# Editing an antibody Fv against DicA

The target was the transcriptional repressor DicA from Bacillota.

Target sequence: MTSSIHERIKYLRKNKLKMTQIEFGKQLGSAGSTVVGWEKGDRTPPDATIKLICKEFNVNYAWLKEGLGEMTSEYTDVLIRRLTEEYNLNELDKKIIESYLQLSKEKREVIKEYLQSIFIDKKDD

Starting Fv, with VH and VL each numbered sequentially: VH: EVQLVQSGAEVKKPGSSVKVSCKASGQFLRDYVDSWVRQAPGQGLEWMGGIIHVLGTTNYAQKFQGRVTITADESTSTAYMELSSLRSEDTAVYYCARENILIDTGVIWGQGTLVTVSS VL: NFMLTQPHSVSESPGKTVTISCTRSSGSINSAQLYWYQQRPGSAPTTVIYRGSERPSGVPDRFSGSIDSSSNSASLTISGLKTEDEADYYCQSYRMFKLIIVFGGGTKLTVL

Modelled complex:
């Protein structure tokens, strides 16, 4: 992910939450002008503010701070629930999926590459 | 009060294409799954295809494969369905149906778009 | 790959109870995938039951949904029938991750 924290804050506010800068700031105890500064890159929010944004809006800290992983765990939790119901998964299946999704993107790619190498070795043409 | 608003009725010639839009202001499309469903006069509901926005996954009913394309514009909260190579049998009301994947509220339907294919 | 079969029509008197069936032809019926829609003439469908038995906000509790695994069917039950319930009713099976959606043929409910 190549976005900056400033771009991620704007995306969260504008696209996900559909809030004005004033509304977003009000939820955080900040002026709208402060939010403008965060989104333009004139200021970087302090870590305490980053944590408050994550708590107030159910956003993953690693995503907001560093651009790592997904913006929210809500998609993962819901998608796992629906997958479990749709395919009648047992608890072991659920734990395997949950564990895989908790891995870093880098570790997931390593696992994918390994599985792909196994399938290539099995392929008969 | 959330309403899905679709583009207006269209009259088309055989062999042309139609693109129907479906929008609800204030929605974040990644939270939703969209389906496109049509209803010919006096007939039942017929699923055409759908999109899971967060996954970027589309699928189409076999009957429409190759003629239907479903796309979306996240910045305007708008989904699109395009049907090409139109025939008189494609005369129908076309609906979008949208379900929130995060909140179990059921499916919300657009008002429908009448597409009439005549020579 | 499968069909959902509904009766073509049902009728019943105001104040009474009606049940509309939806039978799946192959594969096991799954409440997590089962939805019911009401469509009045000239109007778009609206959801009355989702995920087997859940009601959206604003749908009266006289609408209920159930699953019978032994007959591989779902039922929409409407008690205390009102004339405004006269509509077409569709069941739907919906597999989200594969985007496989199947509608029943629809049932016309007449309230006499």
């Amino acid at each position: 992910m190549t976005s900056s924290i400033h771009e991620r804050i704007k995306y969260l506010r504008k696209n996900k939450l559909k809030m004005t800068q004033i509304e977003f700031g009000k939820q955080l105890g900040s002026a709208g002008s402060t939010v403008v500064g965060w989104e333009k890159g004139d200021r970087t929010p302090p870590d305490a503010t980053i944590k408050l944004i994550c708590k107030e809006f159910n956003v993953n800290y690693a995503w907001l701070k560093e651009g790592l992983g997904e913006m929210t765990s809500e998609y993962t939790d819901v998608l796992i629930r629906r997958l479990t119901e749709e395919y009648n998964l047992n608890e072991l299946d659920k734990k395997i999926i949950e564990s895989y999704l908790q891995l870093s993107k880098e570790k997931r790619e390593v696992i994918k590459e390994y599985l792909q190498s196994i399938f290539i070795d099995k392929k008969d043409d | 009060e959330v309403q899905l608003v679709q583009s207006g009725a269209e009259v088309k010639k055989p062999g042309s294409s139609v693109k129907v839009s479906c929008k609800a202001s204030g929605q974040f499309l990644r939270d939703y799954v969209d389906s496109w469903v049509r209803q010919a006069p006096g007939q039942g509901l017929e699923w055409m295809g759908g999109i899971i926005h967060v996954l970027g996954t589309t699928n189409y009913a076999q009957k429409f494969q190759g003629r239907v394309t479903i796309t979306a514009d996240e910045s305007t909260s708008t989904a699109y369905m395009e049907l090409s190579s139109l025939r008189s049998e494609d005369t129908a009301v076309y609906y979008c149906a949208r379900e929130n994947i995060l909140i179990d509220t059921g499916v919300i339907w657009g008002q429908g778009t009448l597409v009439t294919v005549s020579s | 790959n499968f069909m959902l079969t509904q009766p073509h029509s049902v009728s019943e008197s105001p104040g009474k109870t009606v049940t509309i069936s939806c039978t799946r032809s192959s594969g096991s019926i799954n409440s997590a995938q089962l939805y019911w829609y009401q469509q009045r003439p000239g109007s778009a469908p609206t959801t009355v039951i989702y995920r087997g038995s859940e009601r959206p906000s604003g749908v009266p509790d006289r609408f209920s949904g159930s699953i019978d695994s032994s007959s591989n069917s779902a039922s929409l039950t409407i008690s205390g029938l009102k004339t405004e319930d006269e509509a077409d009713y569709y069941c739907q099976s919906y597999r989200m991750f594969k985007l496989i959606i199947v509608f029943g043929g629809g049932t016309k409910l007449t309230v006499l």

Every structure and outcome described here came from a model's prediction, not from an experiment.

## Step 1: F to N at VH position 28

Here's what F to N at VH position 28 did to this binder: it lowered predicted affinity. In the parent, here the starting design, this CDR-H1 phenylalanine nestled against the target's Y11, N15, K16 and M71. The variant could not be placed reliably on the target, but a small, polar asparagine was probably a poor substitute for that broad ring. F28 stayed.

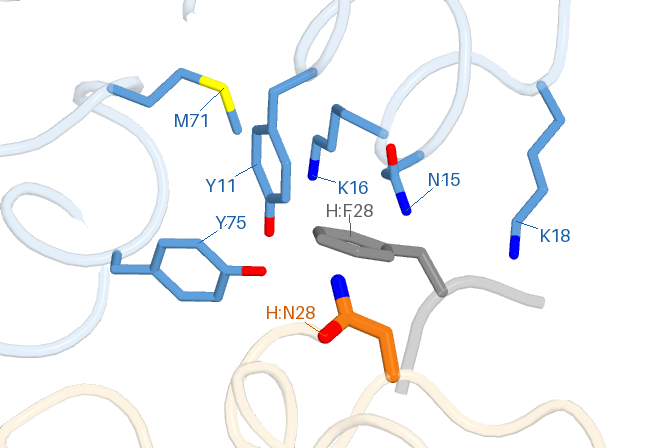
F to N at VH position 28, with the old side chain in gray, the new one in orange, and target residues including Y11, N15, K16 and M71 in blue. Only one of the repeated predictions is pictured each time, with dashes for its possible hydrogen bonds; the text counts only contacts that most of the models share.

## Step 2: D to I at VH position 31

D to I at VH position 31 sent predicted binding down relative to the parent. The CDR-H1 aspartate had formed a salt bridge with target K16 and a hydrogen bond with target Y75. An isoleucine side chain can make neither, which likely explained the drop, although the variant's pose was uncertain. The edit was set aside.

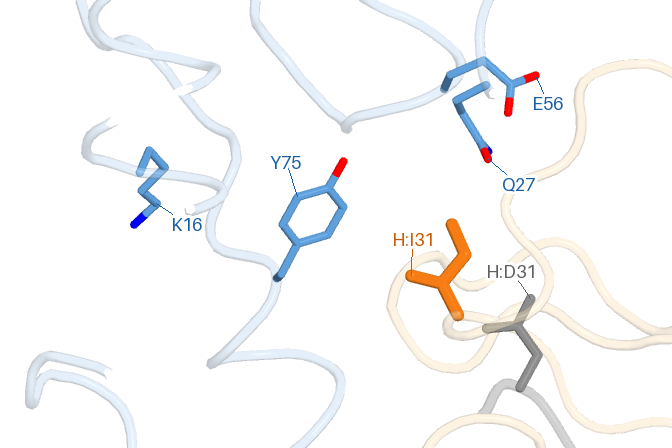
D to I at VH position 31, with target residues including K16 and Y75.

## Step 3: R to K at VH position 30

With the parent as the baseline, R to K at VH position 30 raised predicted affinity for the target. Both side chains are positively charged, and both reached from CDR-H1 to rest against target Y75, so the contacts did not explain the gain. The K30 variant became the parent.

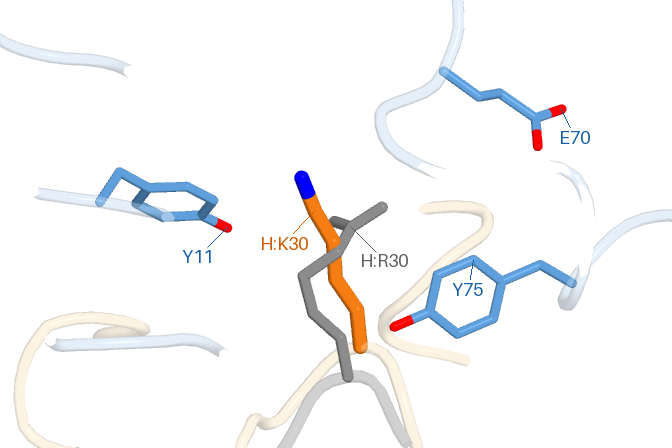
R to K at VH position 30, with target Y11, E70 and Y75.

## Step 4: F to N at VH position 28, alongside K30

What F to N at VH position 28 did on the new parent, basically, was reduce predicted binding sharply. Again, no trustworthy pose emerged. Lysine at VH position 30 apparently could not make up for removing the ring that had lain against target Y11, N15, K16 and M71. The parent kept F28.

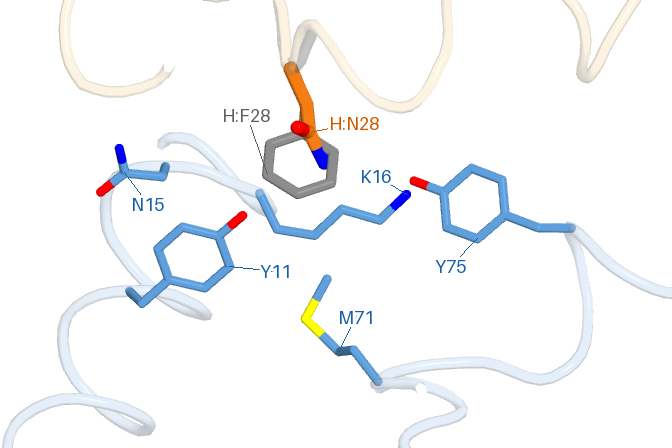
F to N at VH position 28, overlaid on the earlier design's pose, with target Y11, N15, K16, M71 and Y75.

## Step 5: Q to K at VL position 33

The variant with Q to K at VL position 33 seemed, in the model, to bind about as strongly as the parent. Either CDR-L1 residue only grazed target E86, so the added positive charge formed no salt bridge there.

Elsewhere, VH D104 replaced VH E99 as a salt-bridge partner of target R82, and VL F97 lost its backbone hydrogen bond to target E86. The edit was not carried forward.

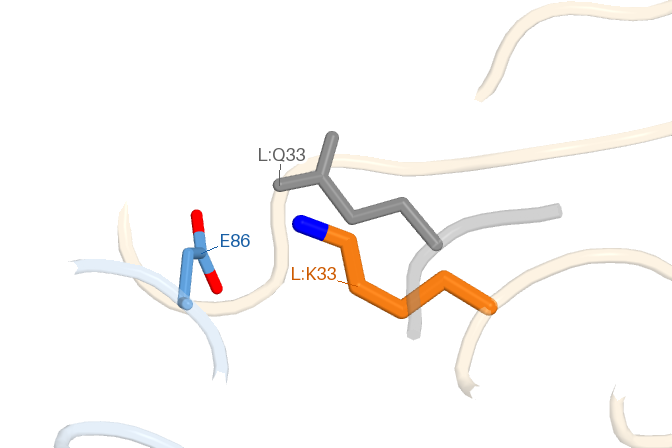
Q to K at VL position 33, with target E86.

## Step 6: F to T at VH position 28

Here's what F to T at VH position 28 did: it lowered predicted affinity a great deal. Threonine is short and branches close to the backbone, so it probably could not span the target patch of Y11, N15, K16 and M71 as phenylalanine had. The model gave no dependable pose to confirm this, and the parent was unchanged.

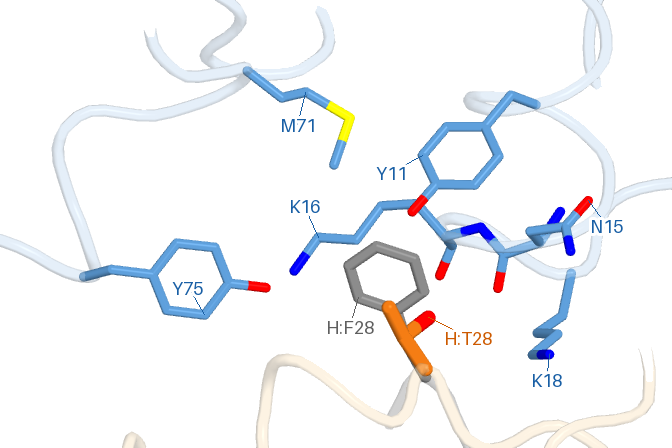
F to T at VH position 28, overlaid on the earlier design's pose, with target residues including Y11, N15, K16 and M71.

## Step 7: L to V at VH position 102

L to V at VH position 102 brought computed binding down against the parent. This CDR-H3 leucine had leaned on the target's E74, Y75 and V78. Valine is also hydrophobic but one carbon shorter, and may have failed to reach that stretch of helix, though the variant's placement was unclear. L102 was retained.

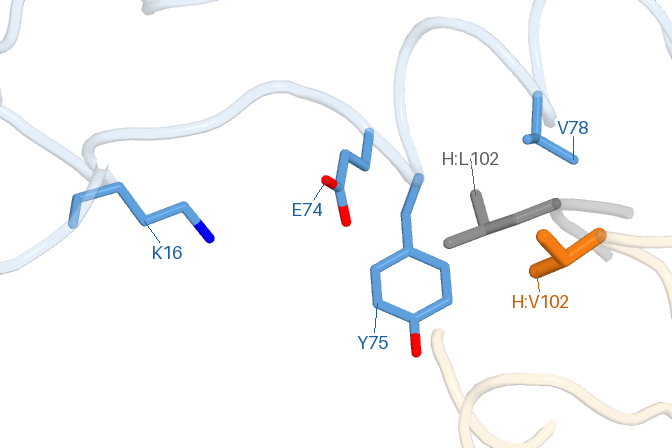
L to V at VH position 102, with target K16, E74, Y75 and V78.

## Step 8: N to D at VH position 100

Compared with the parent, N to D at VH position 100 lowered predicted affinity. This CDR-H3 position kept its backbone hydrogen bond to target R82, and the new negative charge gained no salt bridge with the target.

Farther away, VL R95 picked up a hydrogen bond to target Y87, while VH Q27 lost a backbone hydrogen bond to target K18. These shifts offered no clear explanation, and the edit was dropped.

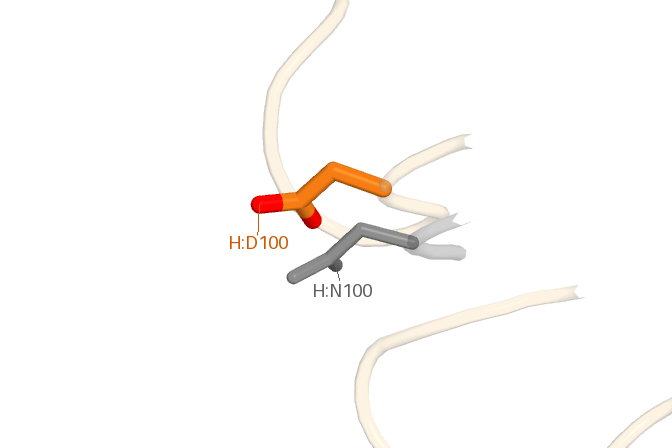
N to D at VH position 100, with no target residue near enough to be drawn.

## Step 9: D to L at VH position 31

What D to L at VH position 31 did was cut predicted binding steeply. Leucine roughly resembles aspartate in shape but lacks the carboxylate that had engaged target K16 and Y75. Its own contacts could not be established. Together with the isoleucine result, this suggested that the site depended on polar bonds that hydrophobic bulk could not replace. D31 stayed.

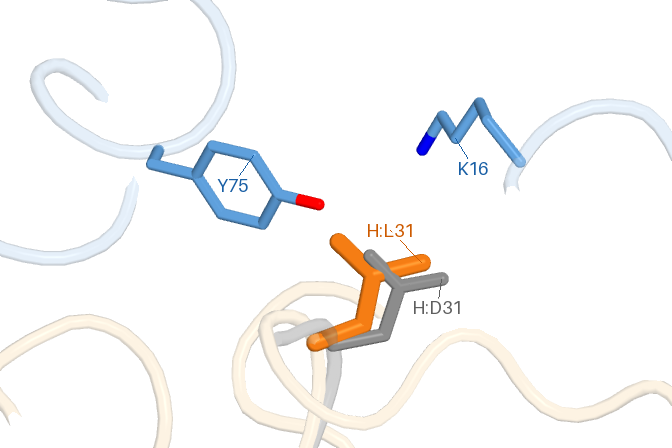
D to L at VH position 31, overlaid on the earlier design's pose, with target K16 and Y75.

## Step 10: V to F at VH position 54

The variant with V to F at VH position 54 was predicted to bind far more strongly than the parent. In CDR-H2, valine had touched target Y75, whereas phenylalanine reached both Y75 and L79. The larger ring probably buried more of this hydrophobic face of the helix.

Elsewhere, VH D104 gained a salt bridge with target R82, and VL Q33 settled against target E86 with a hydrogen bond. VL F97 lost its contact with target L83 and its backbone hydrogen bond to E86. This variant became the parent.

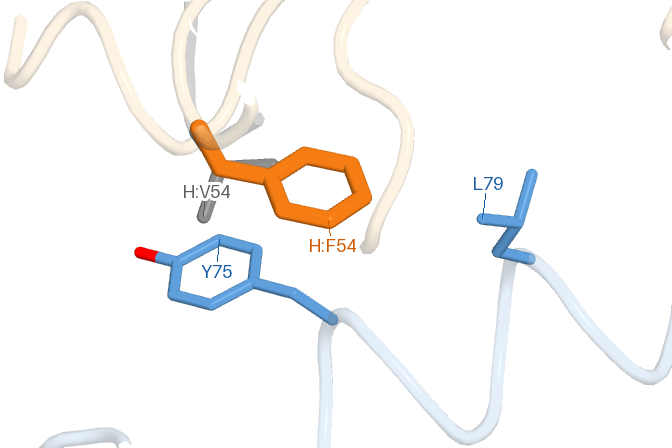
V to F at VH position 54, with the old binder overlaid on the new pose beside target Y75 and L79.

## Step 11: M to L at VL position 96

Here's what M to L at VL position 96 did: it kept predicted affinity about the same. Both CDR-L3 residues sat against target L79, R82 and L83 and made a backbone hydrogen bond to E86, although VH K30 lost touch with target Y75 in the variant. One medium-sized hydrophobic side chain apparently served as well as the other. The parent kept M96.

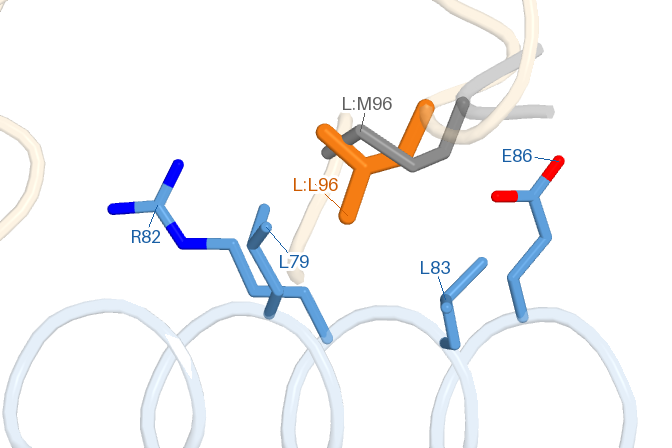
M to L at VL position 96, with target L79, R82, L83 and E86.

## Step 12: G to D at VH position 56

G to D at VH position 56 moved predicted binding up from the parent. The CDR-H2 glycine had only brushed target K105, while aspartate lay against that lysine and formed a salt bridge with it. An unfavorable pairing of positive charges, VL R51 near target R81, also disappeared. The new salt bridge was the likeliest source of the gain, and D56 joined K30 and F54 in the parent's VH.

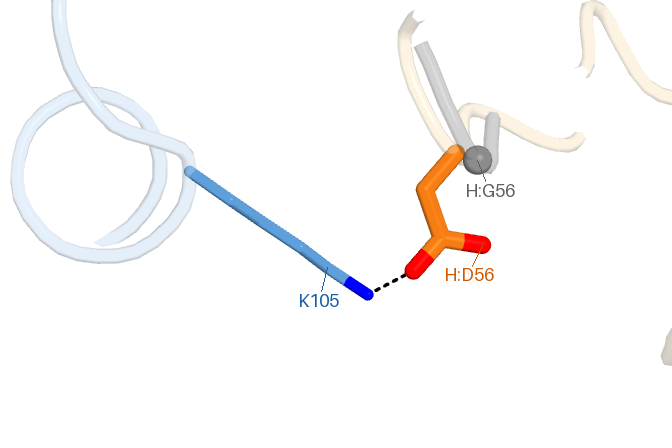
G to D at VH position 56, with target K105.

## Step 13: F to T at VH position 28, alongside F54 and D56

With the updated parent as the baseline, F to T at VH position 28 greatly lowered predicted affinity. Where phenylalanine had met target Y11, N15, K16 and M71, threonine made no consistent contact, supporting the idea that it was too short.

VH K30 also lost a hydrogen bond it made to target Y11 in this parent. Like charges drew together too, with VL R51 near target R81 and VL K98 near target R82. The edit was discarded.

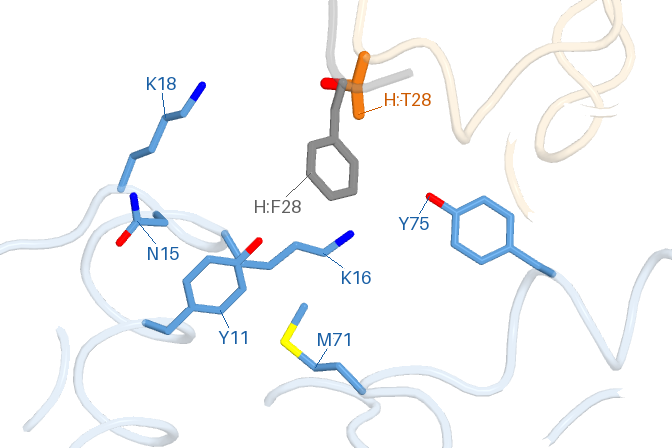
F to T at VH position 28, with target residues including Y11, N15, K16 and M71.

## Step 14: F to I at VH position 28

What F to I at VH position 28 did, basically, was reduce modelled binding by a wide margin. Isoleucine still touched target Y11, N15 and K16 but missed M71. Target Y11 also lost its hydrogen bond with VH K30, as well as its hydrogen bond and packing with the framework residue VH E74.

Hydrophobicity alone thus seemed insufficient, and the ring's reach and flat shape probably mattered. F28 remained.

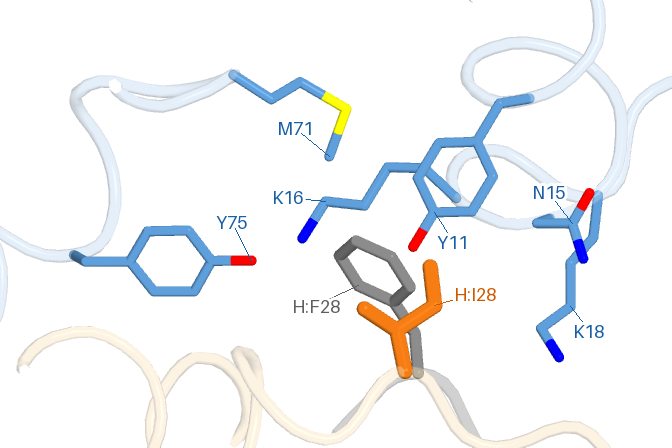
F to I at VH position 28, with target residues including Y11, N15, K16 and M71.

## Step 15: K to Y at VH position 30

In the prediction, the variant with K to Y at VH position 30 seemed to bind far less strongly than the parent. Tyrosine preserved the contact with target Y75 but gave up lysine's hydrogen bond to target Y11, and VH E74 lost its hold on Y11 as well. A rigid, neutral ring may have suited this polar corner less well than a flexible, positive side chain. K30 was kept.

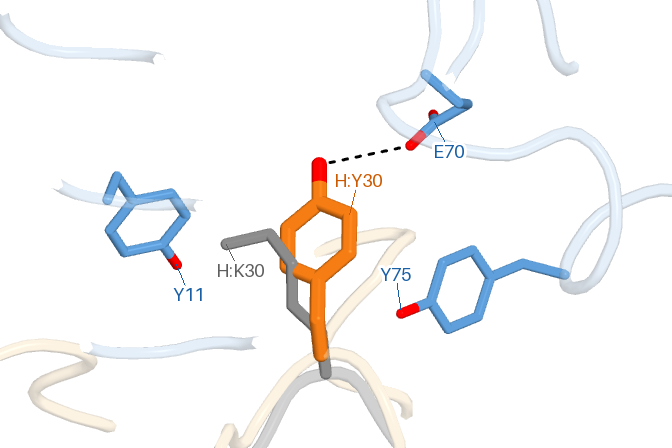
K to Y at VH position 30, with target Y11, E70 and Y75.

## The resulting design

The best design was the one from step 12, carrying three VH edits: R to K at position 30, V to F at position 54 and G to D at position 56. It was predicted to bind far better than the start, with moderate confidence in the modelled interface.

Final sequence: VH: EVQLVQSGAEVKKPGSSVKVSCKASGQFLKDYVDSWVRQAPGQGLEWMGGIIHFLDTTNYAQKFQGRVTITADESTSTAYMELSSLRSEDTAVYYCARENILIDTGVIWGQGTLVTVSS VL: NFMLTQPHSVSESPGKTVTISCTRSSGSINSAQLYWYQQRPGSAPTTVIYRGSERPSGVPDRFSGSIDSSSNSASLTISGLKTEDEADYYCQSYRMFKLIIVFGGGTKLTVL

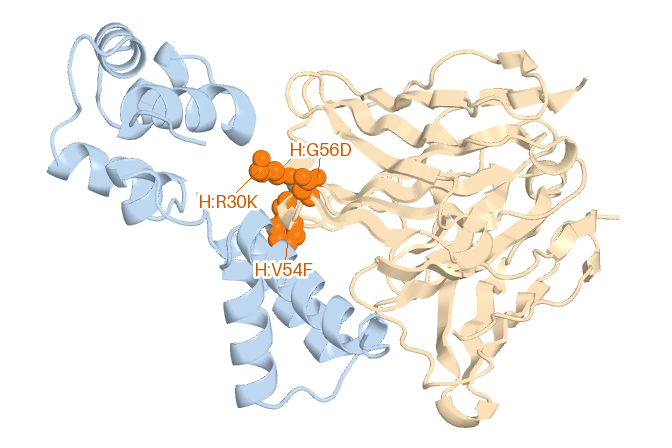
The whole final complex, with the target in pale blue, the binder in pale orange, and side chains that differ from the start as orange spheres.

## What DicA wants from a binder

In CDR-H1, the predictions favored phenylalanine at VH position 28 to cover target Y11, N15, K16 and M71, and aspartate at position 31 to bond with target K16 and Y75. At position 30, they preferred lysine to arginine or tyrosine.

Along the target helix bearing Y75 and L79, they favored hydrophobic side chains with enough reach: phenylalanine at VH position 54 and leucine at VH position 102. They also rewarded aspartate at VH position 56, opposite target K105. In the final model, VH D104 and the VL loops engaged the target around R82, E85 and E86, where the edits at VL positions 33 and 96 made little difference.

The predictions argued against smaller, nonaromatic residues at VH position 28, hydrophobic replacements at 31, tyrosine at 30, aspartate at 100, and a side chain as short as valine at 54 or 102.